# Tuning a minibinder against a MarR-type protein

The starting design is a 94-residue minibinder that lays two helices against its target, an HTH marR-type domain-containing protein.

Target: MRATVDQLAAWRALYRADSLLFTALNDQLRAGAGIVYAEREVLDALHRGGGRLRMGSLAAELMISRSGTTRLVARMETSGWVRRVSVPEDRRATWAELTDTGRDVLRRAQPIVDVVVAEFFGGHVSTVALRTCAVALSTVAAANLGSG

Starting design: SEEEIEDAENNARIALRLAKNAFTLIKDTIKDLFKQKKDIKDAKKSGKLSKAEIKEKEATFITSIFLLGLQIELHFKIKAVHKKAVIKYKKLLQ

Predicted complex (target, then binder):
Amino acid sequence: MRATVDQLAAWRALYRADSLLFTALNDQLRAGAGIVYAEREVLDALHRGGGRLRMGSLAAELMISRSGTTRLVARMETSGWVRRVSVPEDRRATWAELTDTGRDVLRRAQPIVDVVVAEFFGGHVSTVALRTCAVALSTVAAANLGSG
Amino acid sequence: SEEEIEDAENNARIALRLAKNAFTLIKDTIKDLFKQKKDIKDAKKSGKLSKAEIKEKEATFITSIFLLGLQIELHFKIKAVHKKAVIKYKKLLQ
Repeated sequence: MRATVDQLAAWRALYRADSLLFTALNDQLRAGAGIVYAEREVLDALHRGGGRLRMGSLAAELMISRSGTTRLVARMETSGWVRRVSVPEDRRATWAELTDTGRDVLRRAQPIVDVVVAEFFGGHVSTVALRTCAVALSTVAAANLGSG
Repeated sequence: SEEEIEDAENNARIALRLAKNAFTLIKDTIKDLFKQKKDIKDAKKSGKLSKAEIKEKEATFITSIFLLGLQIELHFKIKAVHKKAVIKYKKLLQ
């Protein structure tokens, strides 16, 4: 089976748009909050998880390797934004926990993310087109969830 | 293995969250459809927009209804992914 012209066009467009948005997010987050996008994603995942997550669960949320997650958390721990903890009920697992400082950084980062995303799409693409795109990409993501 | 069990649990949790997000998209689209209908009614009443501009709003409304159908289909697809992940998790616990 070979990729269709439309599939290749979608792939190339997705890659380019994601790369440009990622660069814009990193630039503005670094300048305005002293954080990079990957670190902001860790803080957001922990916040959504109630303040702490097992390292394996955090890796799954970030869609990166367990080893990559460990290195990222270790760097963020030196910044004081997260800490690694053991819980009595699950002493063999390491958890990452959001600190008060990390909560403050996430709070400061949120409006920066909102503005960058709004400007990235602003005035260029209709609401209907954005929703159609979101449905198409979400459908592909759901079909491939858990594929190793 | 313990890693396989953890991965299955994480997939089930993530799929459930994605299903809930998909449902929120449905709700938001329905709210937007009501707003679009009101905006079209108000535009016709005010006379401030051309016939072409009103026709464009009506076309957008029809496309949004089609999009709602796609969102509903997506929601059910993600619920199926979640069900499969739960079944896999339960089998690994045996």

The binder's first helix forms salt bridges with target Arg54, Glu61, Arg66 and Arg131. Its second makes mostly nonpolar contacts along the target's Val128 to Leu145 stretch. All structures and binding effects described here are computed, not measured.

## Round 1: Phenylalanine in place of Leu25, serine in place of Val81

Binder Leu25 has no stable target contact, while Val81 rests against target Leu145. The pair is predicted to be neutral and is dropped. Phe25 reaches target Arg131, Ala134 and Val135, but Ser81 only grazes Leu145, so a gain may offset a loss.

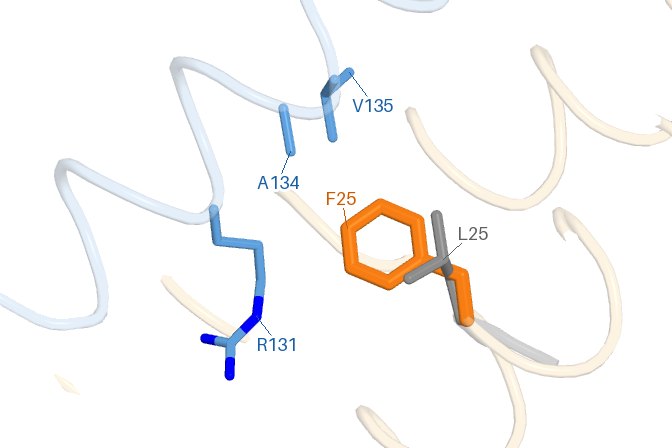
Phenylalanine (orange) in place of Leu25 (gray), with target Arg131, Ala134 and Val135 (blue). Dashes in these pictures mark polar contacts in a single prediction; some don't hold up in repeat predictions, and the text doesn't count them.

## Round 2: Alanine in place of Thr24

Thr24, on the binder's first helix, makes no lasting target contact. Computed binding holds level, and threonine stays. Alanine makes none either, probably explaining the indifference.

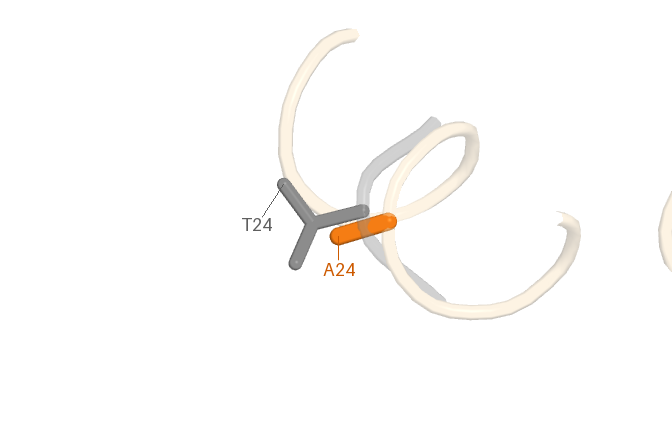
Alanine in place of Thr24, with no target residue close enough to show.

## Round 3: Methionine in place of Leu18

Leu18, on the binder's first helix, just brushes target Leu145. Predicted affinity rises, making this the best design so far. Met18 settles against target Ala141 and Ala142, although binder Thr63 loses target Val128. Methionine's longer, flexible side chain probably reaches these small nonpolar residues more easily.

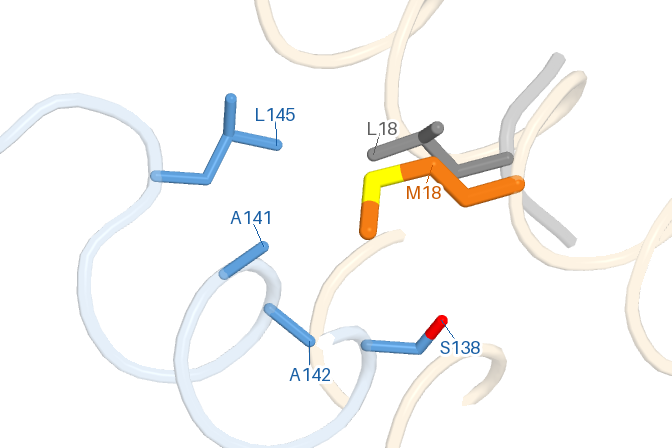
Methionine in place of Leu18, with target Ser138, Ala141, Ala142 and Leu145.

## Round 4: Glutamine in place of Glu6, methionine in place of Ile14

Binder Glu6 touches target Gly56 and pairs with Arg66; binder Ile14 contacts target Ala60 and Leu145. Computed binding goes down, and both substitutions are discarded. Gln6 only skims target Ser57, Met14 loses Ala60, and binder Glu3 and Asp7 also lose their Arg66 bridges. Either lost charge pairing or poorer packing could be responsible.

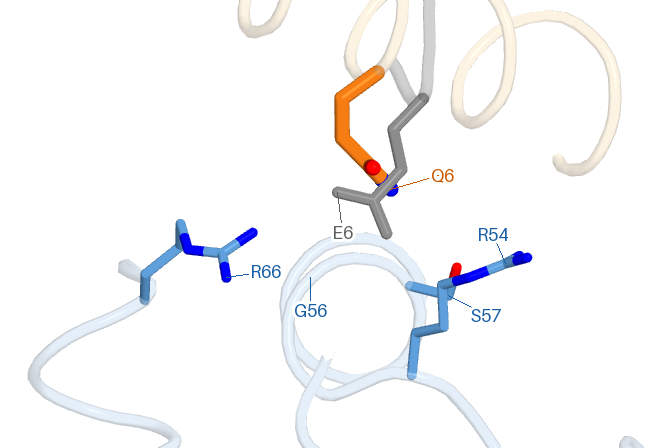
Glutamine in place of Glu6, with target Arg54, Gly56, Ser57 and Arg66.

## Round 5: Glutamine in place of Asp32, valine in place of Leu74

Binder Asp32 forms a salt bridge with target Arg131, and binder Leu74 covers target Val135, Ser138 and Thr139. The combination is predicted to be deleterious and is set aside. Gln32 trades the bridge for a hydrogen bond, while the shorter Val74 retains only Val135. New contacts elsewhere apparently cannot compensate.

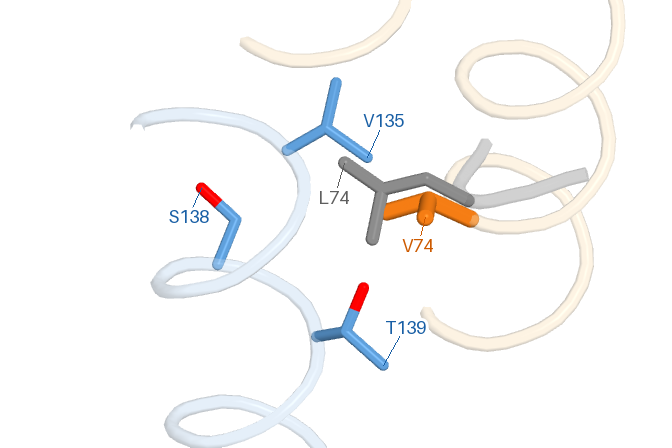
Valine in place of Leu74, with target Val135, Ser138 and Thr139.

## Round 6: Alanine in place of Thr24

Binder Thr24 still lacks a target partner with Met18 present. The substitution is again predicted to be harmless, but is not adopted. Ala24 likewise stays out of the interface.

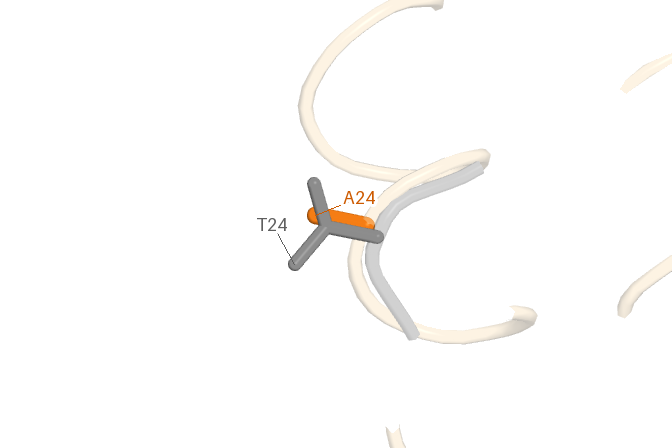
Alanine in place of Thr24, with no target residue near enough to draw.

## Round 7: Aspartate in place of Glu2, tyrosine in place of Glu3

Binder Glu2 and Glu3 form salt bridges with target Arg92 and Arg66, respectively. Predicted affinity hardly moves, so both glutamates remain. The variant loses both bridges, though Tyr3 still leans on Arg66. Charge pairs at a helix tip may be too exposed to contribute much.

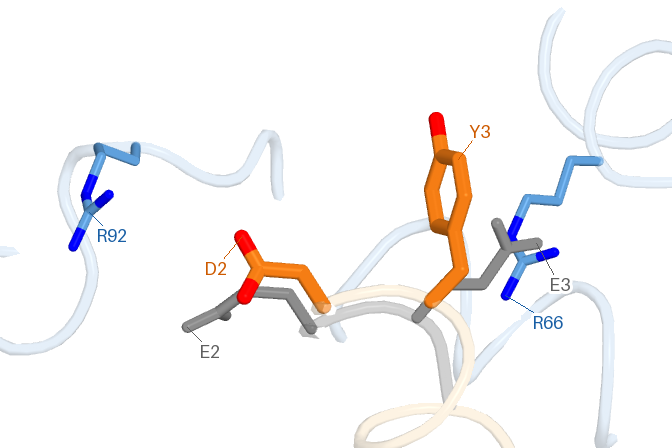
Aspartate in place of Glu2 and tyrosine in place of Glu3, with target Arg66 and Arg92.

## Round 8: Glutamine in place of Leu74

Leu74, on the binder's second helix, lies across target Val135, Ser138 and Thr139. The change is predicted to be neutral, and leucine stays. Gln74 touches Val135 and hydrogen-bonds to its backbone, which, with added contacts elsewhere, may balance the lost packing.

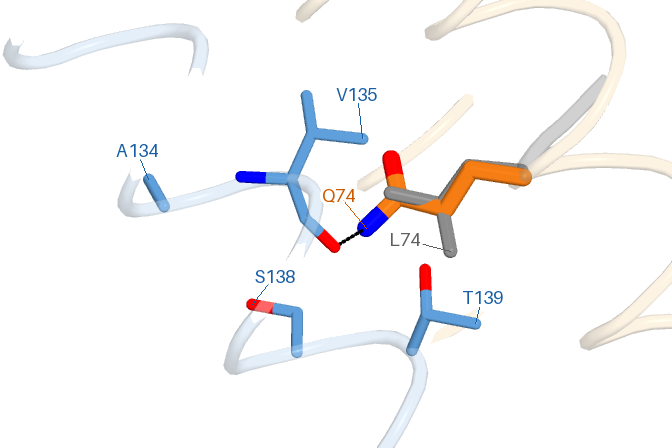
Glutamine in place of Leu74, with target Ala134, Val135, Ser138 and Thr139.

## Round 9: Leucine in place of both Asp32 and Ile78

Binder Asp32 pairs with target Arg131, while binder Ile78 scarcely reaches target Ala142. These substitutions are predicted to diminish binding, and neither is kept. Leu32 touches Arg131 without a salt bridge, and Leu78 gains Ala142 as binder Met18 loses it. As in round 5, the missing charge is a suspect, but neither round isolates it.

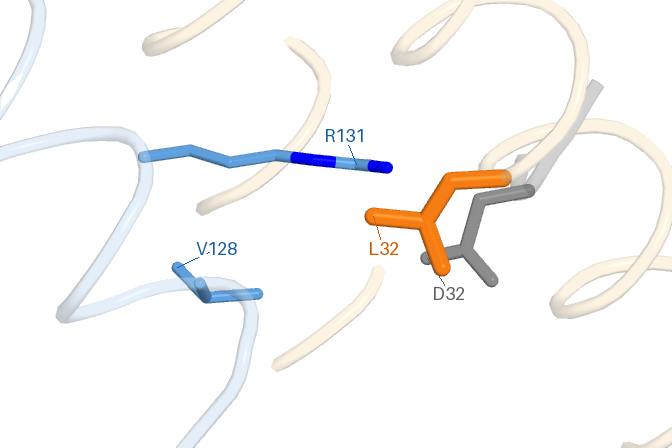
Leucine in place of Asp32, with target Val128 and Arg131.

## Round 10: Tyrosine in place of Glu2, glutamine in place of Leu25

Binder Glu2 bridges to target Arg92; binder Leu25 has no consistent partner. Computed binding is essentially unchanged, and the pair is dropped. Tyr2 merely brushes target Ala93 and Gln25 stays unengaged, again suggesting that the Arg92 bridge is dispensable.

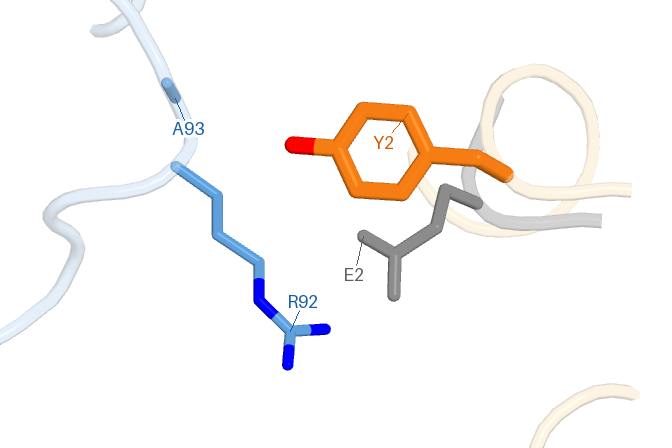
Tyrosine in place of Glu2, with target Arg92 and Ala93.

## Round 11: Tyrosine in place of Arg13

Arg13, on the binder's first helix, forms a salt bridge with target Glu61. Predicted affinity falls, so arginine stays. Tyr13 lies against target Ser57 and Glu61, and binder Glu3 and Glu6 lose contacts. A neutral ring probably cannot replace the positive charge facing Glu61.

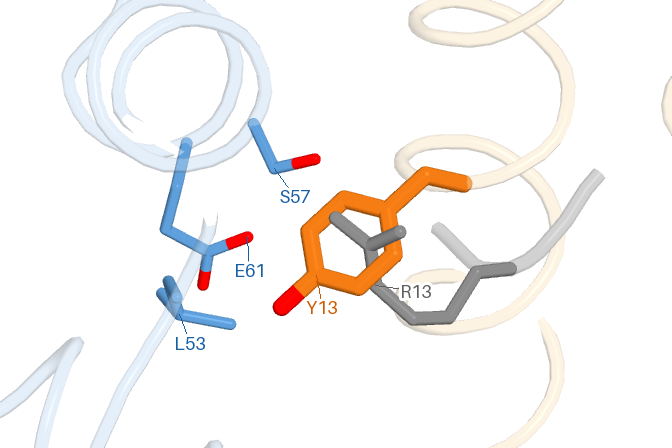
Tyrosine in place of Arg13, with target Leu53, Ser57 and Glu61.

## Round 12: Glutamine in place of Asn10

Binder Asn10 hydrogen-bonds to target Ser57 and nestles against target Ala60. Computed binding goes down sharply, and the substitution is discarded. The variant cannot be placed reliably on the target, so its contacts are unknown. One extra methylene may push the amide out of a snug site.

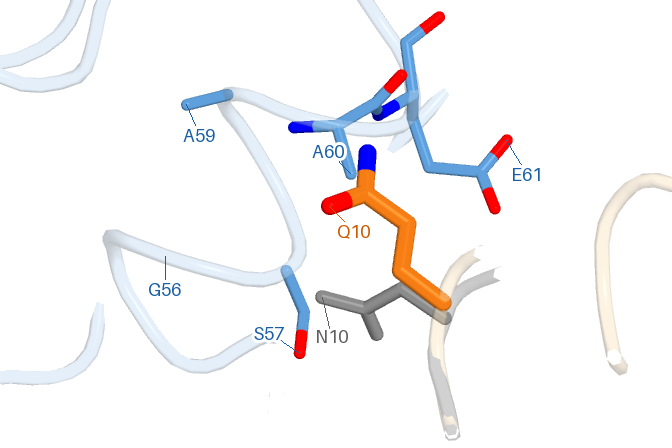
Glutamine in place of Asn10, overlaid on the earlier design's pose, with target Gly56, Ser57, Ala59, Ala60 and Glu61.

## Round 13: Asparagine in place of Val81

In the best design so far, binder Val81 sits against target Ala142. The substitution is predicted to be harmful and is not kept. Asn81 hydrogen-bonds to the Ala142 backbone and other contacts appear, so contacts alone do not explain the decline. Polar serine was tolerated here in round 1, though alongside another change.

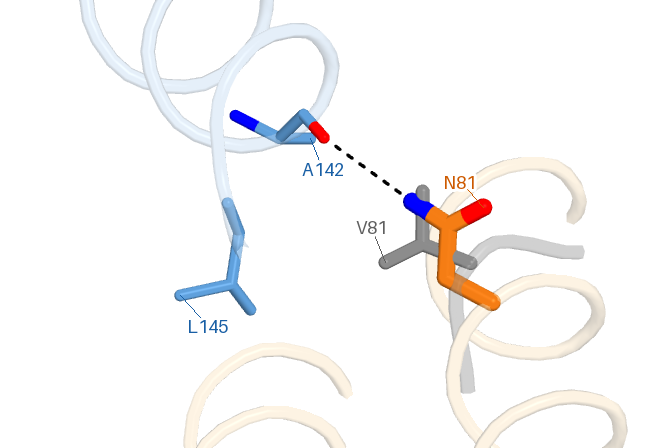
Asparagine in place of Val81, with target Ala142 and Leu145.

## Round 14: Aspartate in place of Glu2

Binder Glu2, which pairs with target Arg92, now changes alone. Predicted affinity stays about level, and glutamate remains. The shorter Asp2 loses the bridge, more direct evidence that it adds little.

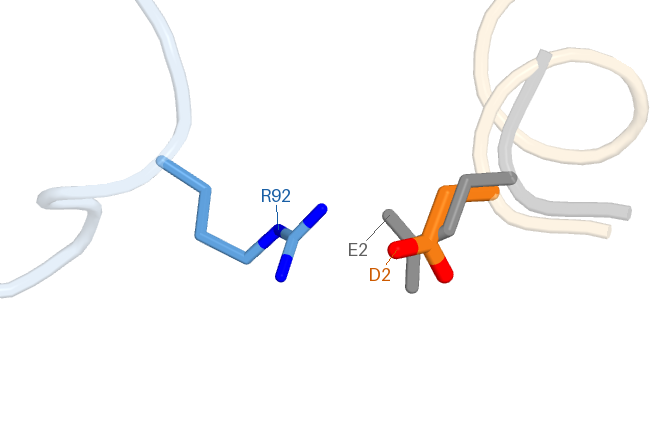
Aspartate in place of Glu2, with target Arg92.

## Round 15: Aspartate in place of Ser64, tyrosine in place of His75

On the binder's second helix, Ser64 grazes target Val128, and His75 has no regular target contact. Together the substitutions are predicted to boost binding greatly, and both carry forward. Asp64 presses against Val128, while Tyr75 only skims target Val135. Binder Asn11, Ala22 and Leu25 gain contacts with target Leu145, Val135 and Arg131, respectively, as some others lapse. The helices may have settled into a better fit, but neither substitution can be credited alone.

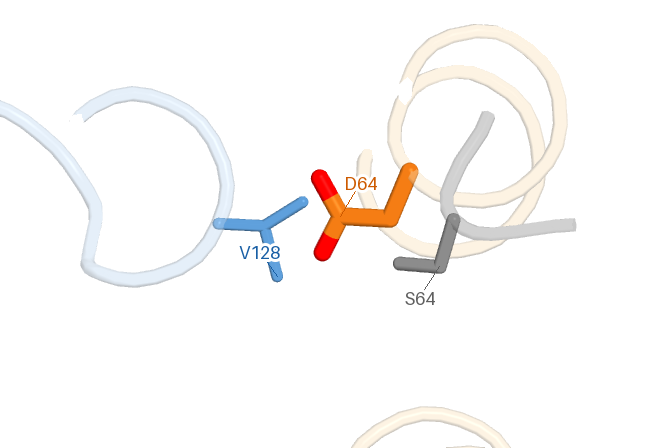
Aspartate in place of Ser64, with target Val128.

## Round 16: Isoleucine in place of Leu67

Binder Leu67 now contacts target Val128 and Thr132. Predicted affinity falls steeply, so leucine stays. Ile67 loses Thr132, and binder Met18, Asp28 and Thr29 shed contacts too. Branching nearer the backbone may disturb how both helices sit.

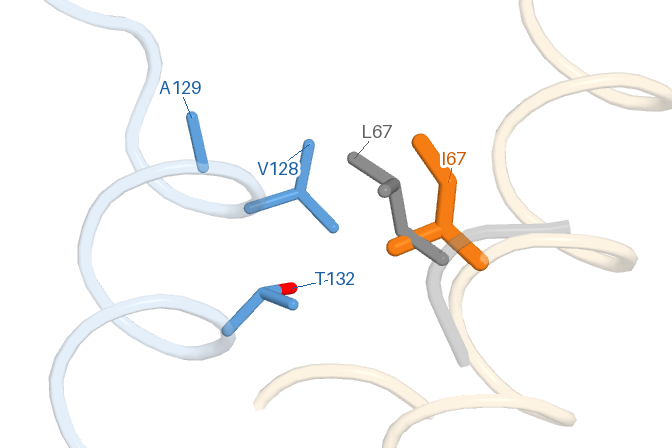
Isoleucine in place of Leu67, with target Val128, Ala129 and Thr132.

## The final design and what this target wants

The best design overall carries Met18, Asp64 and Tyr75. Its interface is confidently modelled, and its predicted binding is far better than the starting design's.

Final design: SEEEIEDAENNARIALRMAKNAFTLIKDTIKDLFKQKKDIKDAKKSGKLSKAEIKEKEATFITDIFLLGLQIELYFKIKAVHKKAVIKYKKLLQ

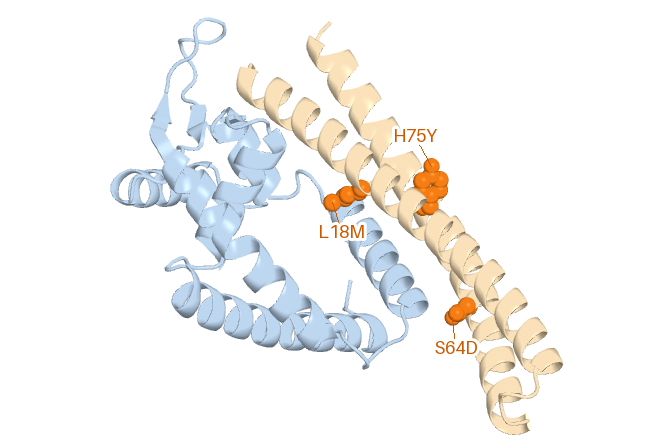
The final complex, with the target pale blue, the binder pale orange and the changed side chains as orange spheres.

Along the binder's first helix, the predictions favor a compact amide at position 10 against target Ser57, a positive charge at 13 facing target Glu61, and flexible, nonpolar methionine at 18 over target Ala141 and Ala142. Paired substitutions give more tentative support to isoleucine at 14 and to acids at 6 and 32, opposite target Arg66 and Arg131.

On the binder's second helix, they favor leucine at 67 against target Val128 and Thr132, valine at 81 beside target Ala142, and Asp64 together with Tyr75. Binder positions 2, 3, 24 and 25 tolerate the changes tried, and 74 accepts glutamine, although those tests all precede round 15.

The predictions argue against tyrosine at 13, asparagine at 81 and, above all, glutamine at 10 or isoleucine at 67. At those last two positions, similar chemistry is not enough: side-chain length and branching appear to matter too.